User: My starting design is a 90-residue minibinder against an archaeal HEPN domain-containing protein.

Target: MVNTRAVTPSLHQNYLQKAQECFASAQDAFAKNHWNSCVINAVYSGISAEYALTVFHLSQRCIGERHNEVLQLIRQIKVLPGMDLNKKIQQLSSLLGLKNQAEYEEKLITSNEADLALKHAERFLDWAKELTR

Starting binder: MTEKEIQDSLVELAKLAKKGDKEKGQKIKDALLAELMKMDDEDTINLVIFLAYALTNYEEAKENADVLKDMLEDADLDEDVKEAIFNVFQ

In silico complex, binder last:
């Protein structure tokens, strides 16, 4: 069972705002060739957007940022289009995979990894906005 | 990059995951990403990146084996490639 916190659905808007702010920071970092900072912010944009989705549709969010818990909870949203869900899970999962490299590992993030993270964060955030109208 | 080259790379990642060779797995993942960024097929890029991540972090990815099965069920990959990937997570 995924560990979750109950959140009033209308508060999803706060998570969308956090996601948008993190995405804007990722864009700024990318423009400065700060690849590691770009990925860190893109990842948190994706996590905040996922929180917006689960708060809006399930009245709850994950307590932590564990990769498996975040993916397991979003799959419980039954109203999501099935074909789009798989694609969005792939995008979110790729962001979460880069999280460990950006935060802990000695290897630096490359410009290609930062570019991928920005694209996936943007598409995921746009999708979250659409499905929380 | 050709479909055969992509699928050969995924099989090699699966073999490396079973051996526990994280360093070589990361190098192949990096090379795949560089080539995928040159392509226009977003669905293929997304799928291959997802699988490459799972195969280079397979101990964490095992907790989501049912998600992996769902993604591979509809994937445009040869069946022996899908099976090689699944065997990493069993």
């Amino acid at each position: 069972m995924v560990n979750t916190r109950a959140v009033t659905p209308s508060l999803h808007q706060n998570y969308l705002q956090k996601a948008q702010e993190c995405f804007a920071s990722a864009q700024d970092a990318f423009a400065k060739n700060h690849w590691n900072s770009c990925v860190i912010n893109a990842v948190y944009s994706g996590i905040s957007a996922e929180y917006a989705l689960t708060v809006f549709h399930l009245s709850q969010r994950c307590i932590g940022e564990r990769h498996n818990e975040v993916l397991q909870l979003i799959r419980q949203i039954k109203v999501l289009p099935g074909m789009d869900l798989n694609k969005k899970i792939q995008q979110l999962s790729s962001l979460l995979g880069l999280k460990n490299q950006a935060e802990y590992e000695e290897k630096l993030i490359t410009s290609n990894e930062a570019d991928l993270a920005l694209k996936h964060a943007e598409r995921f955030l746009d999708w979250a906005k659409e499905l929380t109208r | 990059m050709t479909e055969k080259e992509i699928q050969d790379s995924l099989v090699e990642l699966a073999k490396l995951a079973k051996k526990g060779d994280k360093e070589k797995g990361q190098k192949i993942k990096d090379a795949l990403l560089a080539e995928l960024m040159k392509m226009d097929d977003e669905d293929t890029i997304n799928l291959v990146i997802f699988l490459a991540y799972a195969l280079t972090n397979y101990e964490e990815a095992k907790e989501n084996a049912d998600v992996l099965k769902d993604m591979l069920e509809d994937a445009d990959l040869d069946e022996d490639v899908k099976e090689a990937i699944f065997n990493v997570f069993q």

How does it sit?

Model: The structures and effects on binding described here are all computational predictions, not measurements. Three binder helices meet the target. On helix 2, Asp30 forms a salt bridge with target Lys107, while Leu33 and Met37 rest against target Asn112. On helix 3, Glu42 and Asp43 pair with target Arg123 and Lys87, and Ile49 and Phe50 supply nonpolar contact. On helix 4, Glu63 and Asp70 pair with target Arg66 and Arg75.

Each variant changes a binder residue and is compared with the template, meaning the best design so far.

User: Should I prioritize glutamine in place of Leu33 when choosing which binders to make?

Model: No, deprioritize it; predicted binding falls. Leucine lies against target Asn112 and Glu113, whereas the glutamine variant cannot be placed reliably on the target. Although those neighbours are polar, their carbon atoms may favor a nonpolar partner.

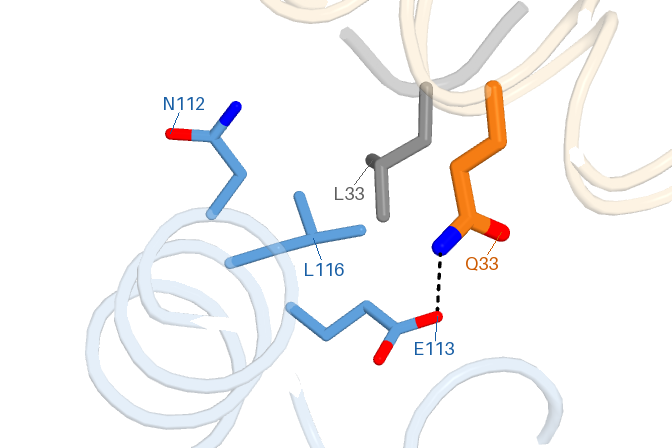
Glutamine (orange) in place of Leu33 (gray), with target Asn112, Glu113 and Leu116 in blue. These views use one predicted model apiece and draw its polar contacts as dashes; the description keeps to bonds found in a majority of the models.

User: Does glutamine in place of Phe50 give better affinity than the template has?

Model: No, poorer predicted affinity. The phenyl ring covers target Gln90 and Ser93, and with glutamine no dependable binding arrangement emerges. A flexible amide probably substitutes poorly for that broad surface.

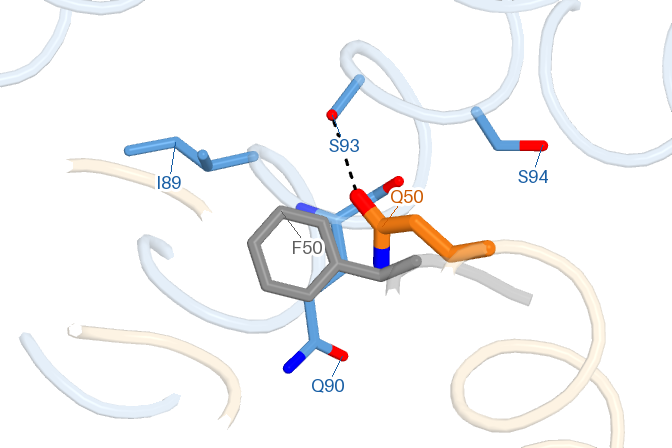
Glutamine in place of Phe50, with target Ile89, Gln90, Ser93 and Ser94.

User: Is binding enhanced by isoleucine in place of Thr56?

Model: Yes, greatly enhanced in the prediction, and this variant becomes the template. Neither side chain touches the target consistently, so direct contact doesn't explain the gain. Elsewhere, hydrogen bonds appear from binder Asn57 to the backbone of target Gly97 and from binder Asp66 to target Gln72, suggesting an indirect effect.

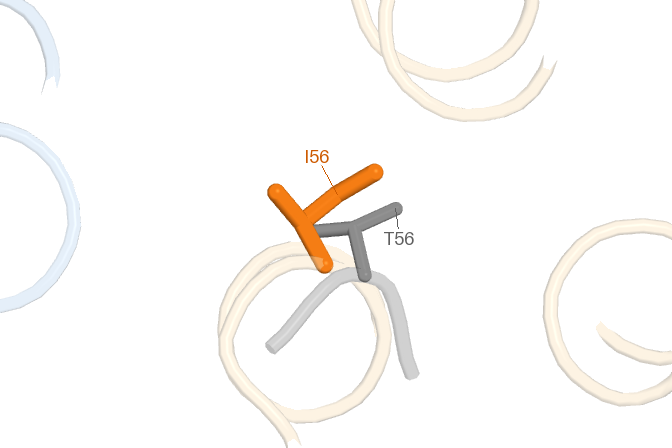
Isoleucine in place of Thr56, with no target residue near enough to draw.

User: Should I prioritize asparagine in place of Tyr53?

Model: No, deprioritize it; computed binding falls sharply. Tyrosine sits against target Gly97 and Leu98 and hydrogen-bonds to target Glu113. With asparagine, the binder's placement becomes uncertain, perhaps because the short side chain cannot fill the space the ring occupies.

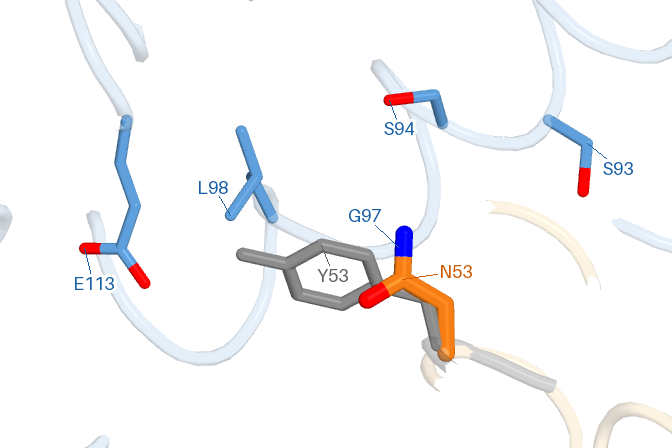
Asparagine in place of Tyr53, with target Gly97, Leu98 and Glu113 among the residues shown.

User: Does serine in place of Phe50 improve affinity?

Model: No, the expected affinity is poorer. Serine still touches target Gln90 but no longer reaches Ser93. Binder Leu47 also meets that glutamine, while binder Met71 loses target Asn86. As with glutamine at this position, losing the large nonpolar ring seems costly.

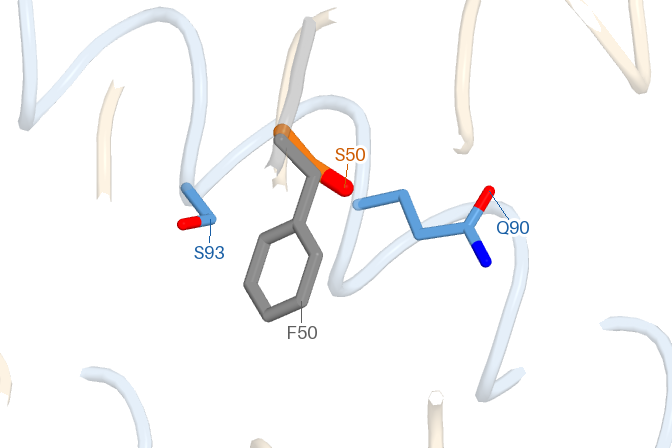
Serine in place of Phe50, beside target Gln90 and Ser93.

User: Is binding enhanced by isoleucine in place of Glu60?

Model: No, it is predicted to diminish. In the template, glutamate only grazes target Arg66, Asn68 and Asn100, and isoleucine just brushes Asn68. The binder shifts, however. It gains contacts, including hydrogen bonds to target Gln101 and Gln91, but binder Leu33 leaves target Asn112 and Glu113, and binder Phe50 leaves target Gln90. That lost packing may outweigh the gains.

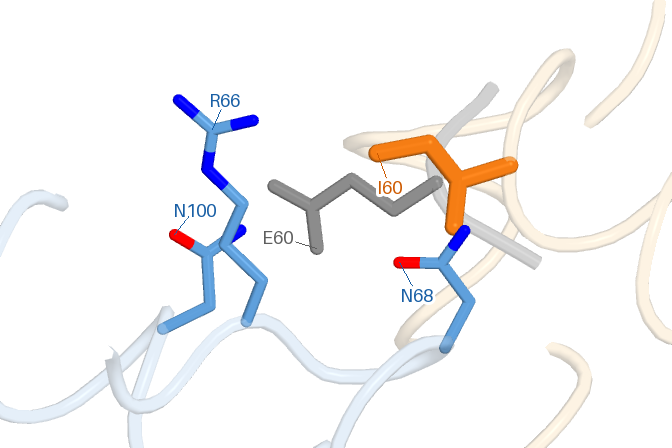
Isoleucine in place of Glu60, with target Arg66, Asn68 and Asn100.

User: Should leucine in place of Glu59 be a priority?

Model: No; modelled binding falls steeply. Glutamate has no lasting contact with the target, yet the leucine variant lacks a trustworthy docked position. The contacts don't explain this result.

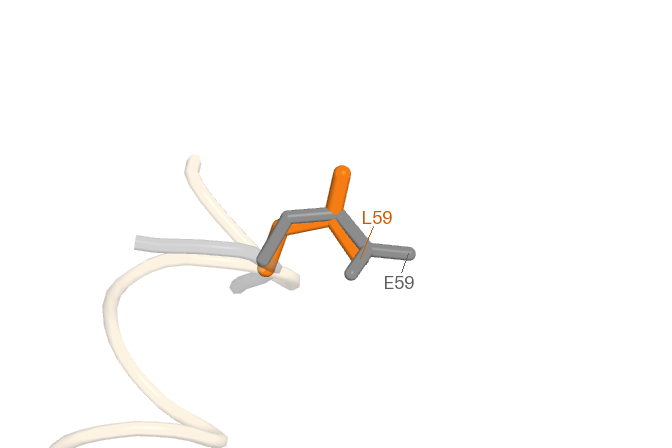
Leucine in place of Glu59, with no target residue close enough to show.

User: Does arginine in place of Glu63 give better affinity than the template has?

Model: No, much poorer predicted affinity. Glutamate forms a salt bridge with target Arg66, whereas arginine only skims target Asn68. A bridge between binder Asp66 and target Arg75 also disappears. A positive charge probably fits badly among these target arginines.

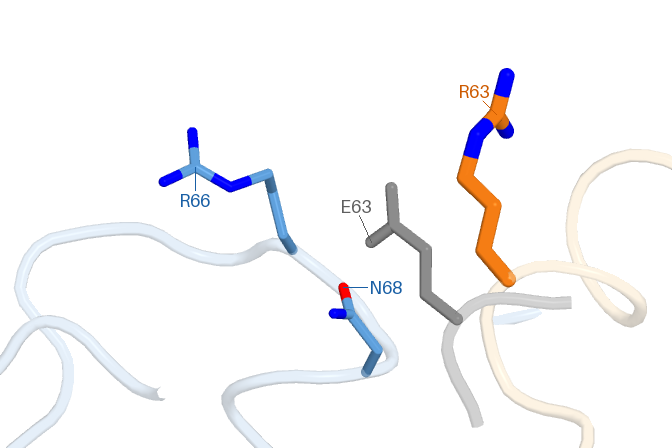
Arginine in place of Glu63, near target Arg66 and Asn68.

User: Is binding enhanced by glutamate in place of Asp30?

Model: No, computed binding is diminished. Both acids pair with target Lys107 and sit near the like charge of target Glu113. The differences lie elsewhere: binder Tyr53 gains contact with target Ser94 but loses its hydrogen bond to Glu113, and binder Asn57 loses its bond to the target Gly97 backbone. The extra methylene may preserve the salt bridge at the expense of the surrounding fit.

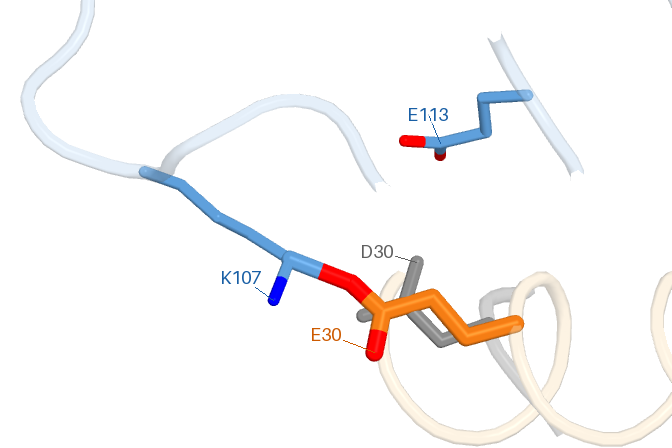
Glutamate in place of Asp30, with target Lys107 and Glu113.

User: Should I prioritize glutamate in place of Asp43?

Model: No, deprioritize it; binding is expected to fall. The salt bridge with target Lys87 dwindles to a faint contact, and binder Asp66 loses its hydrogen bond to target Gln72. The charge is the same, so the longer side chain probably positions it less well.

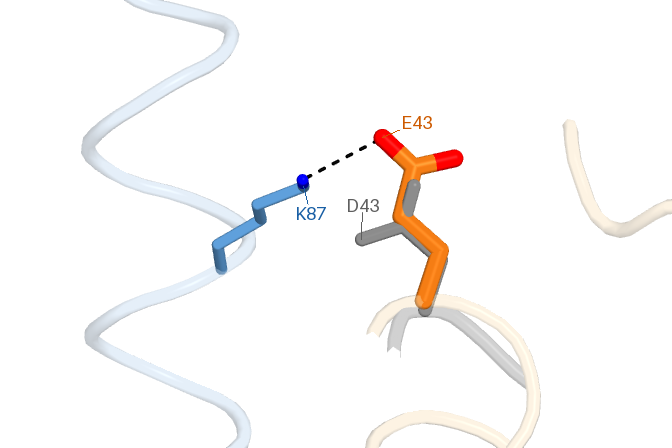
Glutamate in place of Asp43, beside target Lys87.

User: Does asparagine in place of Gln26 improve affinity?

Model: Yes, predicted affinity is better, and the change joins Ile56 in the template. Glutamine only brushes target Gln101 and Glu105, while asparagine settles against target Lys107. The shorter side chain seems to fit more snugly while keeping the same amide chemistry.

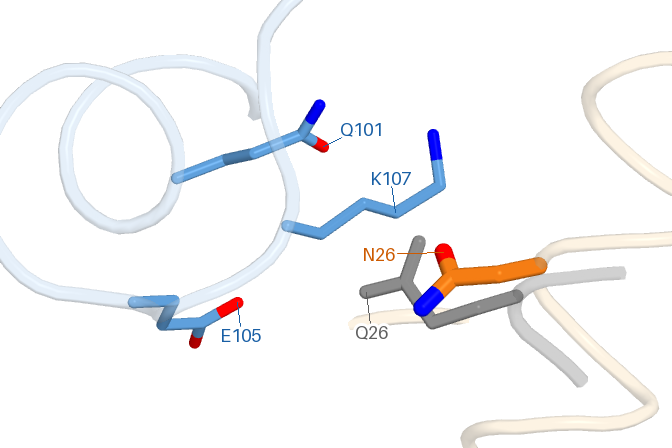
Asparagine in place of Gln26, with target Gln101, Glu105 and Lys107.

User: Is binding enhanced by alanine in place of Ile45?

Model: Yes, modelled binding is enhanced, so the template takes on alanine. Neither residue keeps steady contact with the target, and binder Glu42 stops packing against target Arg123. The contacts don't account for the gain, although alanine's preference for helices could contribute.

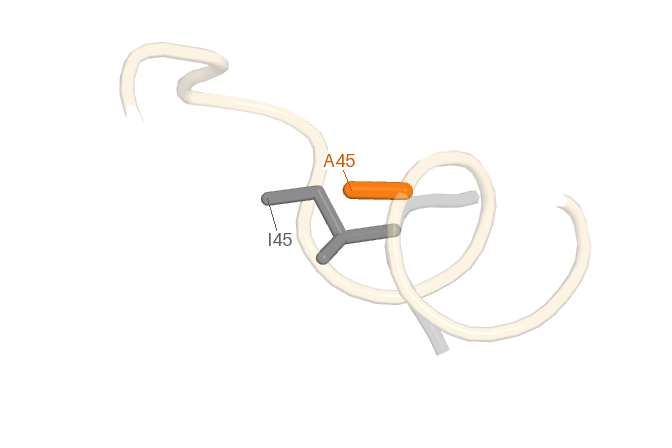
Alanine in place of Ile45, with no target residue within drawing range.

User: Should I prioritize histidine in place of Tyr53?

Model: Yes, prioritize it; predicted binding rises, and this becomes the template. Tyrosine touches target Leu98 and hydrogen-bonds to Glu113, whereas histidine lies against target His67 and Gly97 as the binder shifts. Binder Glu42 now meets target Leu116, and binder Asn46 touches and hydrogen-bonds to target Ser94. In exchange, binder Leu33, Ile49 and Phe50 lose target Asn112, Leu116 and Gln90, respectively. Given the asparagine result, this site may favor an aromatic ring, with the smaller ring allowing better seating.

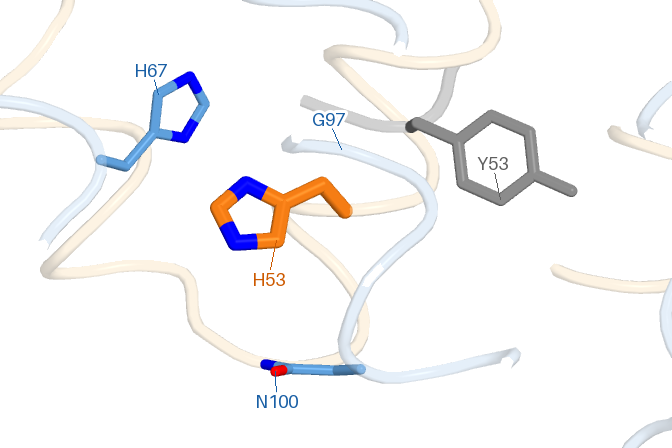
Histidine in place of Tyr53, with the old binder overlaid on the new pose beside target His67, Gly97 and Asn100.

User: Does arginine in place of Leu33 give better affinity than this template has?

Model: No, far poorer computed affinity. Leucine still rests on target Glu113. Arginine could in principle pair with that acid, but the variant has no convincing placement. Its bulk and charge may both be hard to accommodate.

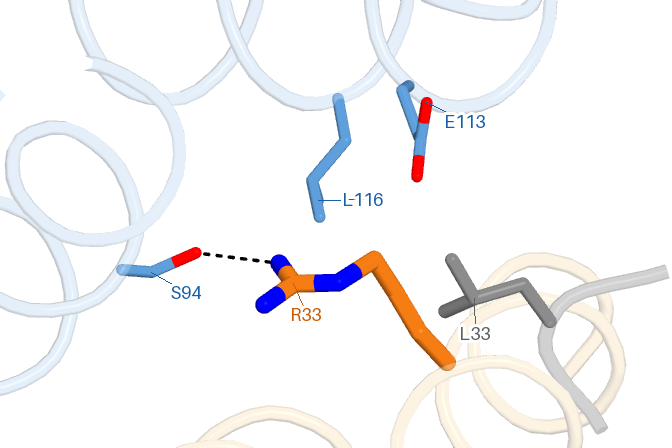
Arginine in place of Leu33, with target Ser94, Glu113 and Leu116.

User: Is binding enhanced by leucine in place of Asp74?

Model: No, it is predicted to be greatly diminished. Aspartate makes a salt bridge with target Lys87 and a hydrogen bond to target Gln90. Leucine can form neither and leans on target Asn86, while binder Asn46 loses its packing against target Ser94. The new contact apparently cannot replace those polar interactions.

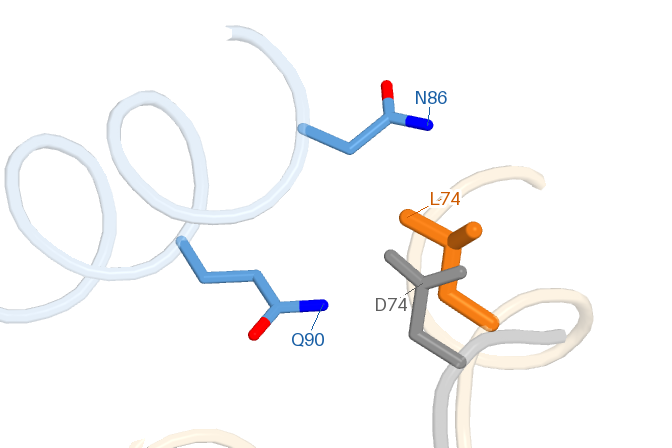
Leucine in place of Asp74, with the old binder overlaid on the new pose near target Asn86 and Gln90.

User: Should I prioritize asparagine in place of Ile56?

Model: There is no particular reason to; expected binding is about unchanged, and the template keeps isoleucine. In the current pose, isoleucine touches target Asn100 and Glu105, while asparagine touches and hydrogen-bonds to Glu105. Binder Lys22 switches its salt bridge from target Glu105 to Glu106, and binder Asn57 and Glu60 gain hydrogen bonds to target Asn100 and His67. New hydrogen bonds may add little when they replace bonds to water.

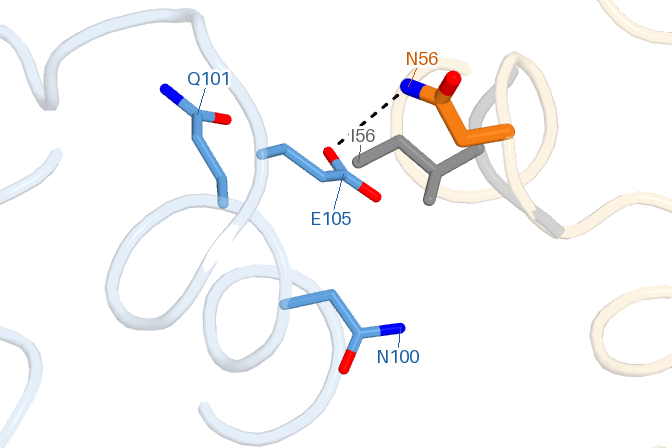
Asparagine in place of Ile56, with target Asn100, Gln101 and Glu105.

User: Does arginine in place of Ile56 improve affinity?

Model: No, poorer modelled affinity. Arginine keeps the contacts with target Asn100 and Glu105 and adds a salt bridge to the latter, while binder Glu63 gains a hydrogen bond to target Asn68. These contacts don't explain the decline; confining a long, charged side chain may cost more than it returns.

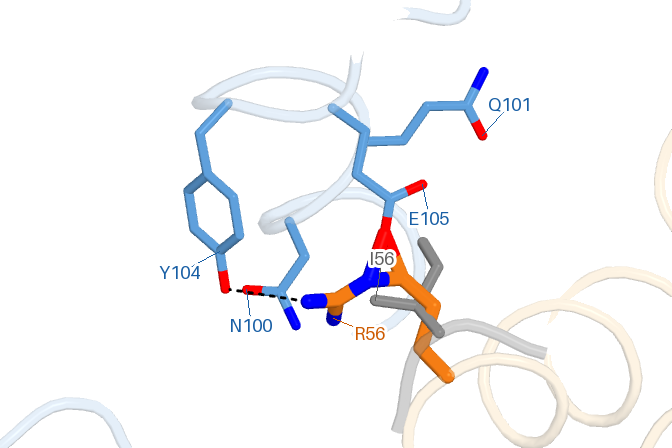
Arginine in place of Ile56, with target Asn100, Gln101, Tyr104 and Glu105.

User: Is binding enhanced by lysine in place of Leu33?

Model: No, predicted binding is strongly diminished. Lysine trades leucine's packing against target Glu113 for a salt bridge, but binder Lys22, Asn26 and Lys29 lose their respective contacts with target Glu105, Lys107 and Gln101. Together with the glutamine and arginine results, this suggests that a nonpolar residue here helps seat helix 2.

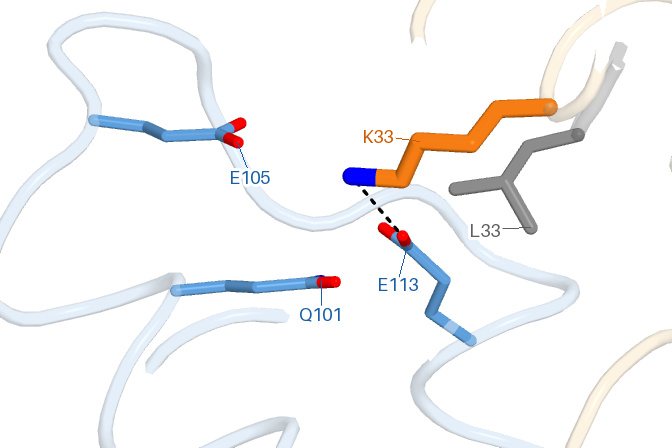
Lysine in place of Leu33, with the old binder overlaid on the new pose near target Gln101, Glu105 and Glu113.

User: Should I prioritize threonine in place of Ala34?

Model: No, deprioritize it; computed binding falls sharply. Alanine hardly reaches target Asn112, whereas threonine hydrogen-bonds to it and the binder shifts. Binder Ile49 regains target Leu116, and binder Phe50 meets target Gln90 and Ser93 again. However, binder Glu42 and Asn46 lose their contacts with target Leu116 and Ser94. The branched side chain may push the binder out of the seating it adopts with His53.

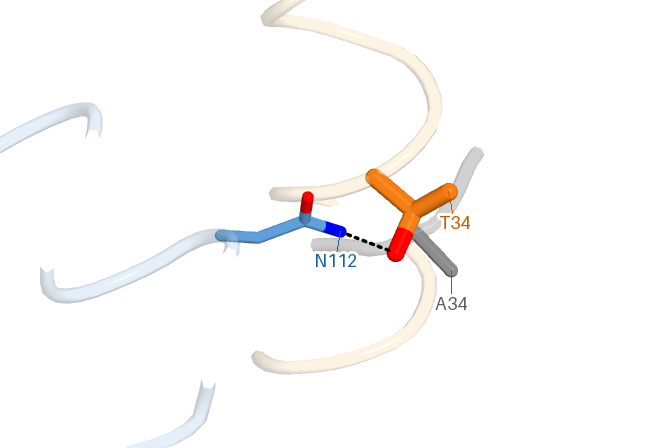
Threonine in place of Ala34, beside target Asn112.

User: Which design is best overall?

Model: The one with asparagine in place of Gln26, alanine in place of Ile45, histidine in place of Tyr53 and isoleucine in place of Thr56. Its interface is modelled with confidence, and its predicted binding is far better than the starting design's.

Final binder: MTEKEIQDSLVELAKLAKKGDKEKGNKIKDALLAELMKMDDEDTANLVIFLAHALINYEEAKENADVLKDMLEDADLDEDVKEAIFNVFQ

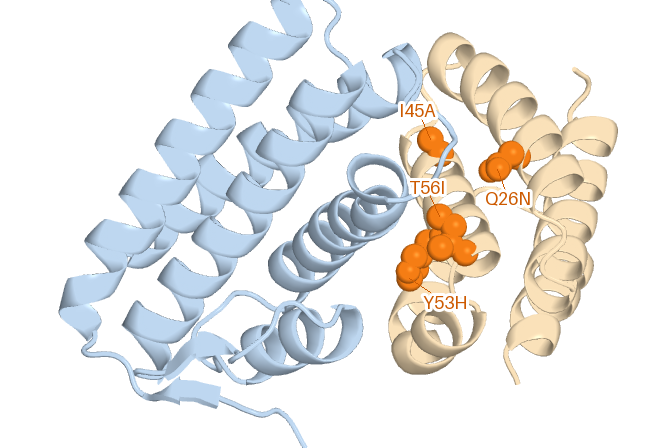
The whole final complex, with the target pale blue, the binder pale orange and the side chains that differ from the start as orange spheres.

User: What does this target want from a binder?

Model: The predictions favor acids facing the target's basic residues: binder Asp30 with target Lys107, binder Asp43 and Asp74 with target Lys87, and binder Glu63 with target Arg66. Length matters too, with aspartate preferred to glutamate at 30 and 43. Binder Glu42 and Asp66 add bridges to target Arg123 and Arg75, and binder Asn46 hydrogen-bonds to target Ser94 and His120, though no variant tests these directly.

For packing, they favor a binder with nonpolar leucine at 33, a short amide at 26, a compact aromatic histidine at 53, and isoleucine or asparagine at 56. Small alanines are preferred at 34 and 45. Binder Phe50 beats polar replacements in the earlier pose, although its role after the shift is unclear.

They disfavor polar or positive residues at binder position 33, arginine at 56 or 63, and nonpolar replacements for the acids at 59, 60 and 74. An added salt bridge or hydrogen bond does not by itself improve predicted binding, so judge each change by what happens across the whole interface.